# Minibinder replacements against an archaeal DUF1273 domain-containing protein

Target, a DUF1273 domain-containing protein from Archaea: MGLTMCFTGHRNIVPLGHTGSPWPDQNSIVLNYHQIFVDTLTNILRELNDVSYYTFISGGALGTDQLAAKAVLNLKKEGRPAHLIIARPFPSQSSKWPAPSRQVLEILCNKADQVVDVSPDPYSPQKMQVRNEWMVDNSNTVMAVWGGAKKGGTWNCIQYAAAQGKVPMWLDPFTFNVSTVEGI

Starting binder: MSEEERREGEEILREILRQAREFLRLFVDEDEMEEIDRRLERIRRKIIEGGDDALREVREKVEKYVESGEEDPLTGLVKKLDIVEQVMELMGLN

Computed backbone of the complex, before any changes:
Amino acid sequence: MGLTMCFTGHRNIVPLGHTGSPWPDQNSIVLNYHQIFVDTLTNILRELNDVSYYTFISGGALGTDQLAAKAVLNLKKEGRPAHLIIARPFPSQSSKWPAPSRQVLEILCNKADQVVDVSPDPYSPQKMQVRNEWMVDNSNTVMAVWGGAKKGGTWNCIQYAAAQGKVPMWLDPFTFNVSTVEGI
Amino acid sequence: MSEEERREGEEILREILRQAREFLRLFVDEDEMEEIDRRLERIRRKIIEGGDDALREVREKVEKYVESGEEDPLTGLVKKLDIVEQVMELMGLN
């Protein structure tokens, strides 16, 4: 019997102190940081896989969701029993994203074991939360990539998971420490 | 367009495509990078074939986007590549 984990987290994951400056060399720093983040998350998921987490659900959103999906694919490439589900809020989730981001979601969906469209088209803002709640409802726990701010969609997802008795695991994107989200 | 302006436009294009490559590399395996490299090289060639007008459009739209307050670094990078593709479509360079 395997356990299921879903992911929630910030779209923008940058090193502490970054302002989002458009300078080209700073983008290389952010991209290198994201590679380290994927590698770190892969190691964390490998340990969870060793203790029966076999199914992972990503929302496919920019940032955390896509990086986490890649980490799961790394486990699959290692020959491990890792099953990736992409849960889209609606089929055209990426239709208004810039082209490279649409390509990333397409690549991830093609490699995933399952793609679930939680609601039908068209876009509405409520469908994002419906998708988040669906992922939590279909998971044993949540991995939250979260900087601590008690606002926004990540916080809402953390609160929903806690209300369902599913205390999230917290990955701090600045320190790479993993803990439980208690007393938030 | 002056030679200096053309050189600047070409450098802006080159840097956008280099960073787009590194962004996409985060999500694919190394054996999948050949197709991505072919797509990015096609984009570069098409803009260059569009001459001074295409280079000017890329530079001006990227500068306008940067002046509007670029979001986070990865969103900014992705939007700059999207600007390049929009210029191709606008000018019929596909």
């Amino acid at each position: 019997m395997g356990l299921t984990m879903c992911f929630t987290g910030h779209r923008n994951i940058v090193p502490l102190g970054h302002t989002g400056s458009p300078w080209p060399d700073q983008n290389s720093i952010v991209l290198n940081y994201h590679q380290i983040f994927v590698d770190t998350l892969t190691n964390i998921l490998r340990e969870l896989n060793d203790v029966s987490y076999y199914t992972f659900i990503s929302g496919g959103a920019l940032g955390t969701d896509q990086l986490a999906a890649k980490a799961v694919l790394n486990l699959k490439k290692e020959g491990r029993p890792a099953h990736l589900i992409i849960a889209r809020p609606f089929p055209s989730q990426s239709s208004k994203w810039p082209a490279p981001s649409r390509q990333v979601l397409e690549i991830l969906c093609n490699k995933a074991d399952q793609v679930v469209d939680v609601s039908p088209d068209p876009y509405s803002p409520q469908k994002m939360q419906v998708r988040n709640e669906w992922m939590v409802d279909n998971s044993n726990t949540v991995m939250a990539v979260w900087g601590g701010a008690k606002k926004g969609g990540t916080w809402n997802c953390i609160q929903y998971a806690a209300a369902q008795g599913k205390v999230p695991m917290w990955l701090d994107p600045f320190t790479f420490n993993v803990s439980t989200v208690e007393g938030i | 367009m002056s030679e200096e302006e053309r050189r600047e436009g070409e450098e802006i294009l080159r840097e956008i495509l280099r960073q787009a490559r590194e962004f996409l590399r985060l999500f694919v395996d190394e054996d999948e990078m050949e197709e991505i490299d072919r797509r990015l090289e096609r984009i570069r060639r098409k803009i260059i074939e569009g001459g001074d007008d295409a280079l000017r459009e890329v530079r001006e739209k990227v500068e306008k986007y940067v002046e509007s307050g670029e979001e986070d670094p990865l969103t900014g990078l992705v939007k700059k590549l999207d600007i390049v593709e929009q210029v191709m479509e606008l000018m019929g360079l596909n």

All structures and outcomes here were computed, and none was confirmed by experiment.

## Trial 1: Glu22Gln + Leu81His + Asp82Lys

In the binder's first helix, Glu22 grazed target Leu31; in its fourth, Leu81 and Asp82 rested on target Pro100 and Pro98. The variant was a far poorer predicted binder, so the start remained the best design so far. No reliable pose emerged, leaving the cause uncertain.

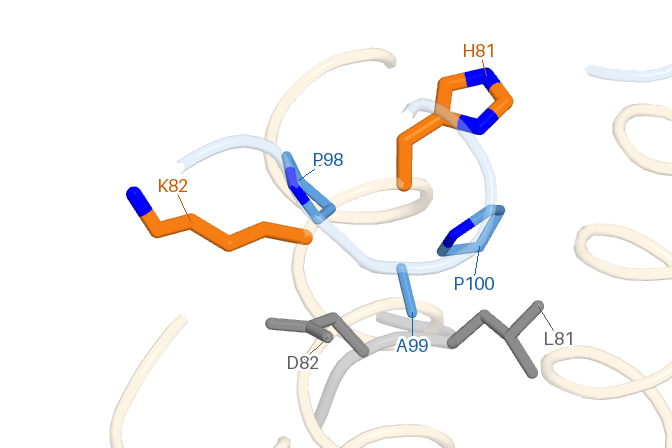
Leu81His + Asp82Lys laid onto the earlier pose near target Pro98, Ala99 and Pro100, with old side chains gray, new ones orange and target residues blue. In every panel, a dashed line is a polar contact in that particular model; the text goes by what most predictions agree on, which may be fewer bonds.

## Trial 2: Gln19Leu + Arg39Asn + Val78Leu

Binder Gln19 hydrogen-bonded to target Asn27 and the Pro24 backbone, Arg39 bonded to target Gln103, and Val78 lay against target Pro98 and Pro100. The set was predicted to be neutral and was not kept. Those hydrogen bonds disappeared, but the pose shifted, and new contacts with target Leu31, Ala99 and Pro100 may have compensated.

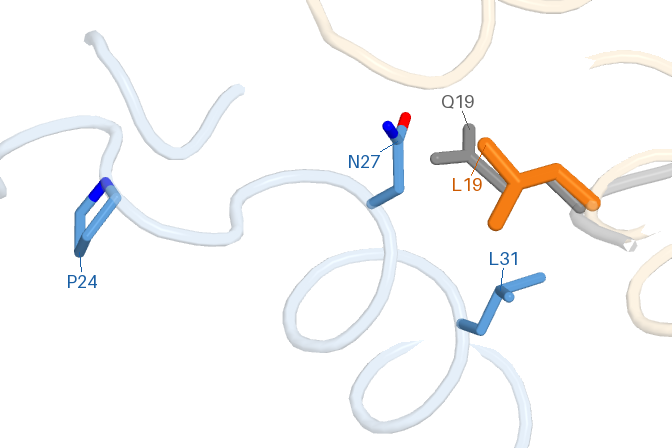
Gln19Leu beside target Pro24, Asn27 and Leu31.

## Trial 3: Glu22Asp + Phe23Met + Pro73Ala

Beside the binder's lightly engaged Glu22, Phe23 spanned target Leu31, Pro100 and Val104, while helix 4's Pro73 met target Val14, Gly20 and Val30. This variant was predicted to bind worse. Asp22 packed against Leu31, but Met23 kept only Leu31 and Ala73 only Val30, suggesting a loss of nonpolar coverage.

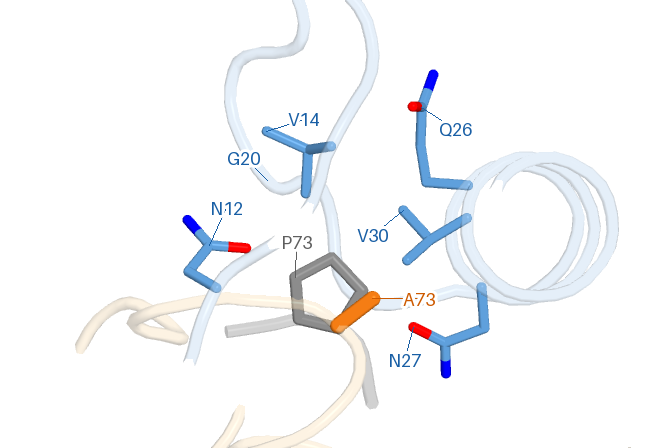
Pro73Ala among target Val14, Gly20 and Val30.

## Trial 4: Leu24Tyr

Leu24, in the binder's first helix, only brushed target Pro100, Gln103 and Val104. Its replacement was computed to be highly favorable and gave the new best design so far. Tyr24 packed against all three and hydrogen-bonded to Gln103. A larger ring with a polar tip probably suited this underfilled, partly polar patch.

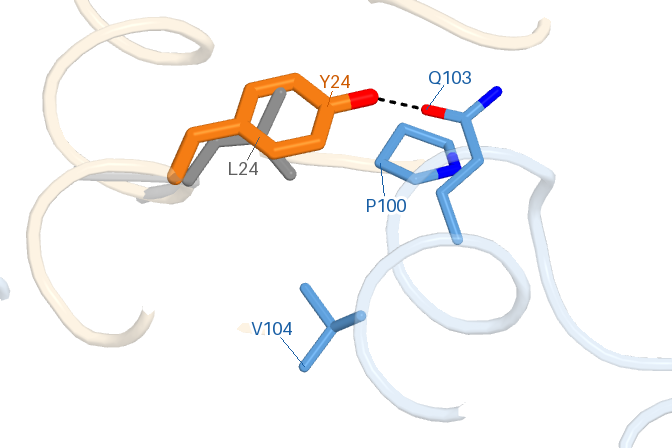
Leu24Tyr against target Pro100, Gln103 and Val104.

## Trial 5: Glu15Met + Asp29Ser + Glu32Lys

Binder Glu15 touched target Pro24. Asp29, in a binder loop, formed salt bridges with target Lys70 and Lys77, as helix 2's Glu32 did with target Lys111. The result was inferior by the score. Met15 retained its contact, but Ser29 and Lys32 disengaged, so removing negative charge opposite the lysines was the likely cost.

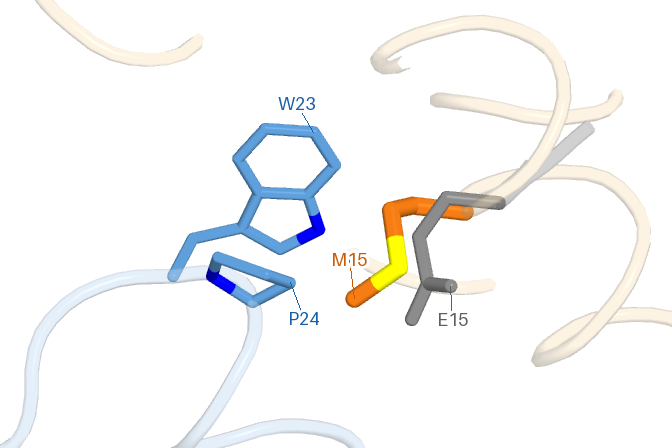
Glu15Met near target Trp23 and Pro24.

## Trial 6: Val78Leu

Binder Val78, in helix 4, sat against target Pro98 and Pro100. Leucine here was predicted to be deleterious. It touched both prolines, but neighboring Leu77 lost target Asn27 and Leu31, hinting that the extra bulk disturbed how this helix sat.

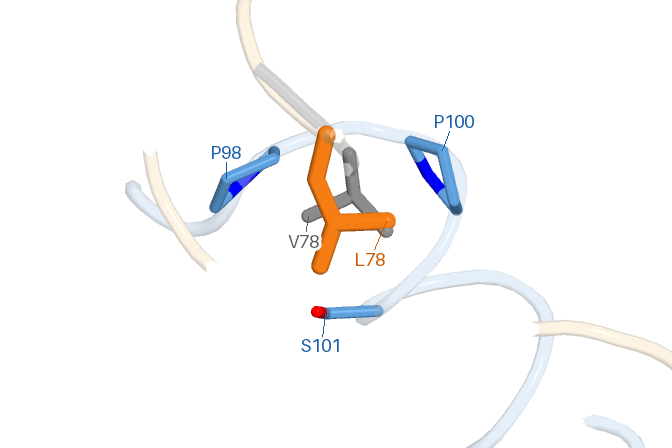
Val78Leu beside target Pro98, Pro100 and Ser101.

## Trial 7: Leu26Ala + Phe27Met + Asp82Glu

Binder Leu26 covered target His34 and Gln35, Phe27 lay against target Gln66, Leu67 and Val104, and Asp82 met target Pro98. The combination was computed to be strongly unfavorable. Met27 and Glu82 kept their partners, and Glu82 added a bond to the target's Ala99 backbone. However, Ala26 made only glancing contact and salt bridges to target Lys77 vanished; either loss could have contributed.

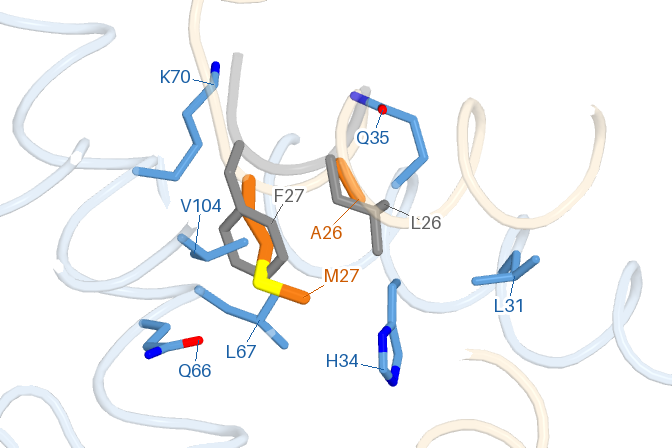
Leu26Ala + Phe27Met near target His34, Gln35, Gln66, Leu67 and Val104.

## Trial 8: Glu15Gln + Phe27Tyr + Glu70Asp

Binder Glu15 touched target Pro24, Phe27 occupied the target's Gln66, Leu67 and Val104 patch, and the loop residue Glu70 had no stable partner. The variant was a poorer predicted binder. The replaced positions kept their contacts, and only binder Asp31's salt bridge to target Lys77 was lost, which offered little explanation.

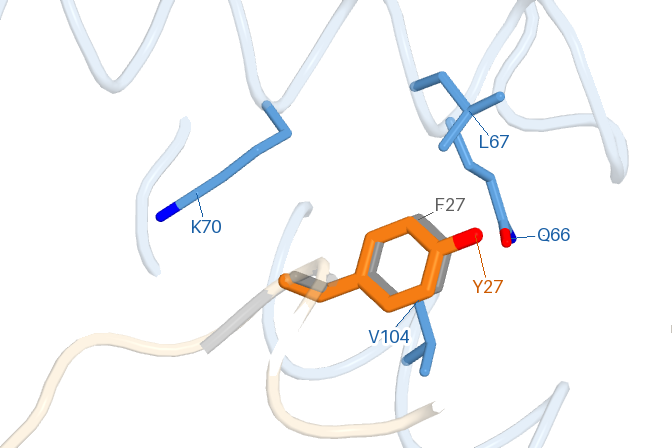
Phe27Tyr among target Gln66, Leu67, Lys70 and Val104.

## Trial 9: Val66Glu + Lys79Arg + Glu85Tyr

Val66, in binder helix 3, made no lasting contact; in helix 4, Lys79 met target Pro98 and Glu85 skimmed target Ala99. This design was predicted to bind better, and all three replacements were carried forward. Glu66 stayed free, Arg79 kept Pro98, and Tyr85 packed on Ala99. Added aromatic coverage may have helped, though it was not tested alone.

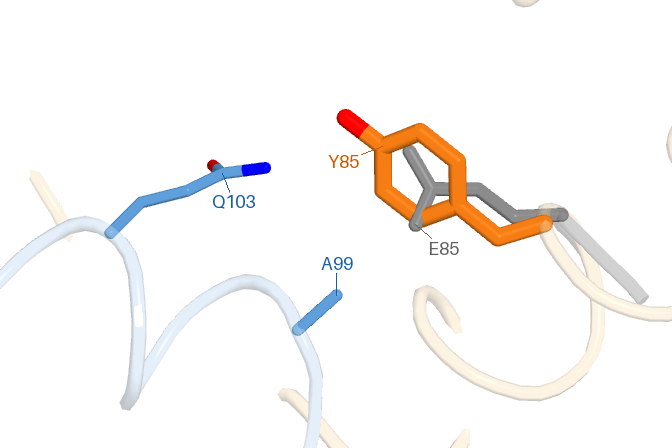
Glu85Tyr beside target Ala99 and Gln103.

## Trial 10: Glu22Asp + Leu26Phe + Leu77Thr

Binder Glu22, Leu26 and Leu77 all touched target Leu31; Leu26 also reached target His34 and Gln35, and Leu77 target Asn27 and Val30. By the score, the variant was far inferior. Asp22 kept Leu31, but Phe26 traded it for target Val38 and Leu67, and Thr77 made only a hydrogen bond to Asn27. Weaker nonpolar packing around Leu31 was a plausible cause.

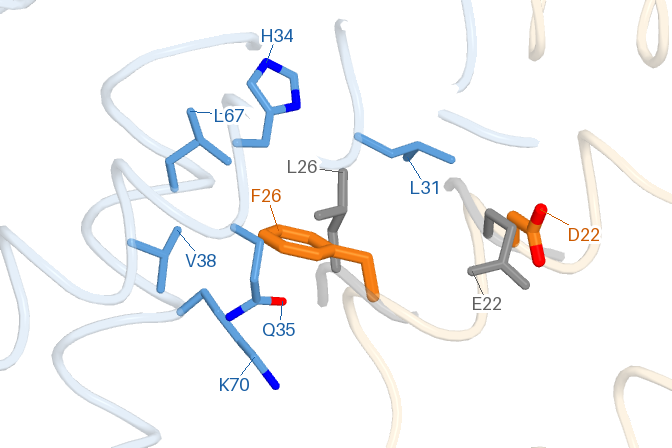
Leu26Phe + Glu22Asp near target Leu31, His34, Gln35, Val38 and Leu67.

## Trial 11: Thr75Ser + Asp82Asn + Tyr85Trp

Along binder helix 4, Thr75 and Asp82 touched target Pro98, Asp82 bonded to the target's Ala99 backbone, and Tyr85 covered Ala99. The replacements were predicted to be strongly deleterious. Asn82 preserved its contacts, but Ser75 left Pro98 and Trp85 found no steady partner, probably loosening the hold on this proline-rich stretch.

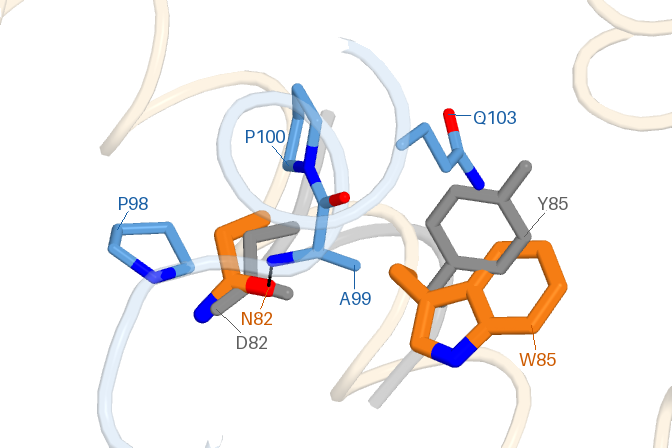
Asp82Asn + Tyr85Trp near target Pro98, Ala99 and Pro100.

## Trial 12: Leu26Gln + Phe27Ile + Leu81Ile

Binder Leu26 contacted target Leu31, His34 and Gln35; Phe27, target Gln66, Leu67 and Val104; and Leu81, target Pro100. Predicted binding was essentially unchanged, and the set was left behind. Gln26 kept Leu31 and hydrogen-bonded to His34, Ile27 exchanged Leu67 for target Leu108, and Ile81 stayed on Pro100. Packing was apparently preserved well enough.

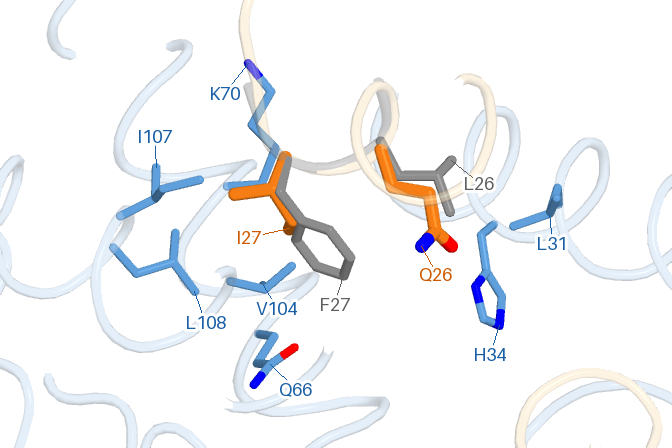
Phe27Ile + Leu26Gln among target Leu31, His34, Gln66, Val104 and Leu108.

## Trial 13: Phe23His + Leu74Glu + Arg79His

Binder Phe23 lay on target Pro100 and Val104, Leu74 on target His34 and Leu67, and Arg79 on target Pro98. The variant was predicted to bind much worse. His79 held its place, but His23 made only faint contact, Glu74 swapped its packing for a bond to the target's Gly63 backbone, and binder Asp72 lost target Arg11 and Asn12. Polar groups likely fitted the nonpolar sites at 23 and 74 poorly.

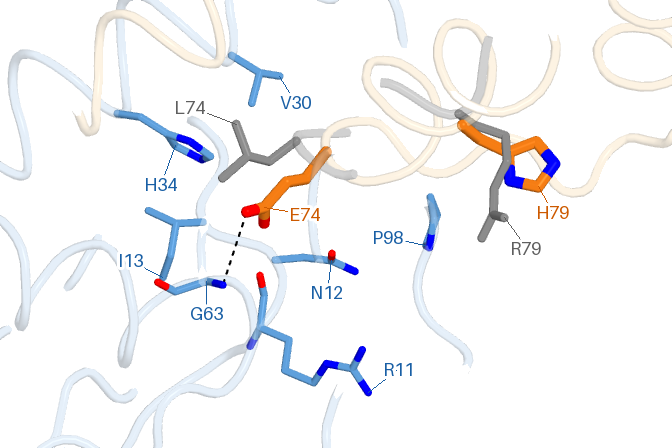
Leu74Glu + Arg79His near target Arg11, His34, Gly63 and Pro98.

## Trial 14: Asp31Gly + Arg39Ala + Leu77Lys

In binder helix 2, Asp31 grazed target Lys77 and Arg39 was unengaged; the binder's Leu77 packed on target Asn27, Val30 and Leu31. The change was computed to be very unfavorable. None of the new residues made stable contact, and the pose moved. Placing a charge at that largely nonpolar patch may have dislodged the binder.

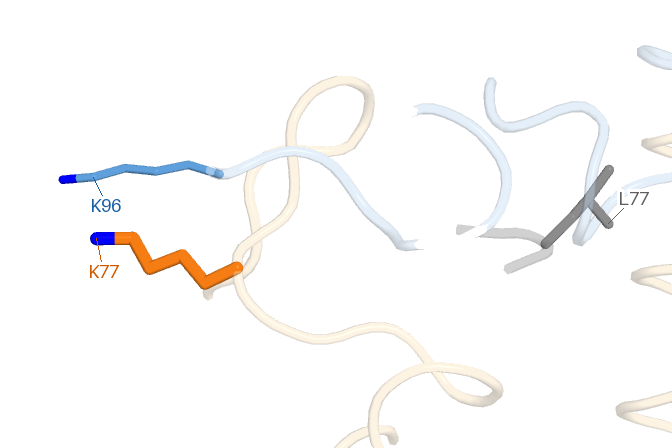
Leu77Lys with target Lys96, the old binder laid onto the new pose.

## Trial 15: Phe27Tyr + Val78Tyr + Leu81Gln

Binder Phe27 met target Gln66, Leu67 and Val104, while Val78 and Leu81 shared target Pro100. A much poorer predicted binder resulted. Tyr27 and Gln81 kept their partners, Tyr78 moved to target Pro98, and binder Asp72 and Pro73 lost packing. Bulk at 78 or polarity at 81 may have unsettled helix 4.

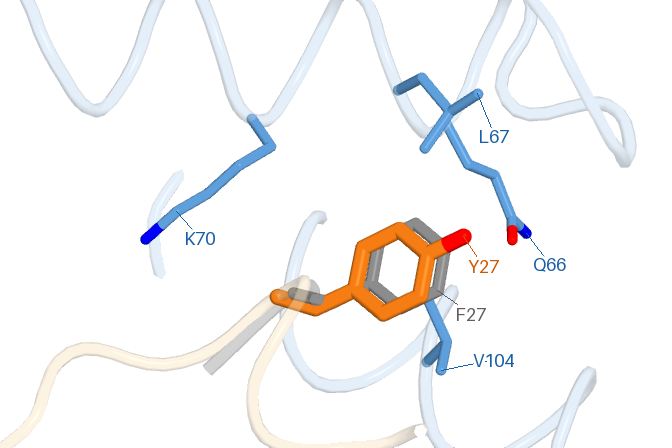
Phe27Tyr beside target Gln66, Leu67, Lys70 and Val104.

## Trial 16: Val78Leu

In the best design so far, binder Val78 touched only target Pro100. The lone replacement was predicted to be strongly deleterious. Leu78 reached target Pro98 too, but binder Asp72 lost its salt bridge to target Arg11, and Leu26 left target Leu31. In this setting, the longer side chain seemed to gain locally at the expense of other contacts.

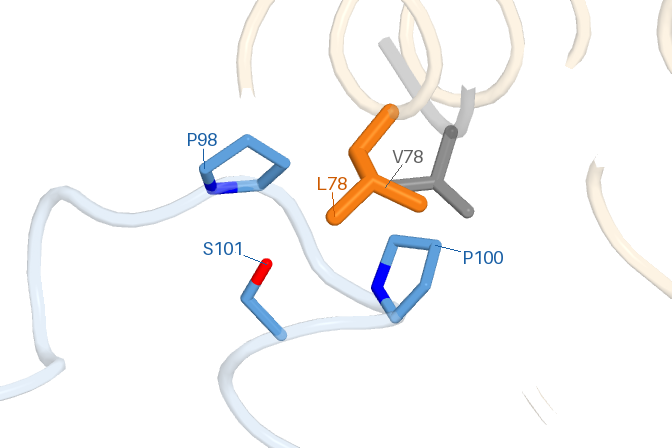
Val78Leu against target Pro98, Pro100 and Ser101.

## Trial 17: Ile48Met + Val78Leu + Lys80Ile

Binder Ile48, in helix 2, and Lys80, in helix 4, had no steady partners, while Val78 rested on target Pro100. The variant was superior by the score and was kept. Met48 stayed off the interface, Leu78 settled against target Leu62, Pro98 and Ser101, and binder Ile80 and Ile16 packed on target Trp23. Since Val78Leu alone had been unfavorable, its companions probably mattered, perhaps by covering Trp23 and letting the leucine sit differently.

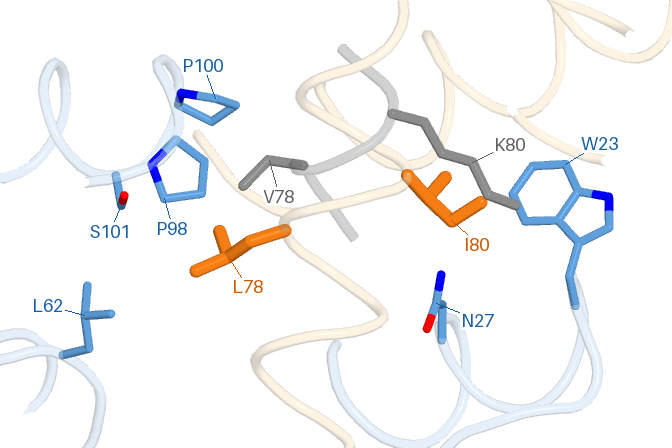
Val78Leu + Lys80Ile near target Trp23, Leu62, Pro98 and Ser101.

## The final design and what the predictions favor

The best design overall carried Leu24Tyr + Ile48Met + Val66Glu + Val78Leu + Lys79Arg + Lys80Ile + Glu85Tyr. It was predicted to bind far better than the start, with a confidently modelled interface.

Final binder: MSEEERREGEEILREILRQAREFYRLFVDEDEMEEIDRRLERIRRKIMEGGDDALREVREKVEKYEESGEEDPLTGLLRILDIVYQVMELMGLN

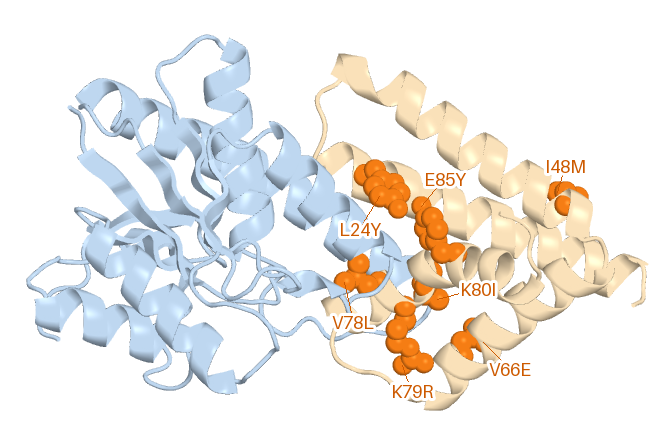
The final complex, with the target pale blue, the binder pale orange and side chains differing from the start as orange spheres.

The predictions favor a nonpolar core from binder helices 1 and 4. The clearest preference is tyrosine at 24, packing on target Pro100 and Val104 and bonding to Gln103. Evidence from combined replacements supports binder Phe23, Pro73, Leu74 and Leu77, leucine or glutamine at 26, phenylalanine or isoleucine at 27, and leucine or isoleucine at 81. It also supports Ile80 against target Trp23 and Tyr85 over target Ala99.

Around that core, they favor acidic binder residues: Asp29 and Glu32 facing the target's lysines, Asp72 at its Arg11, and Asp82 at its Ala99 backbone. They argue against removing those charges, putting charges at 74 or 77, shrinking 26 to alanine, or using tyrosine at 27, although none of these changes was isolated. Enlarging binder position 78 is best avoided on its own, as leucine there accompanied a predicted gain only alongside Met48 and Ile80.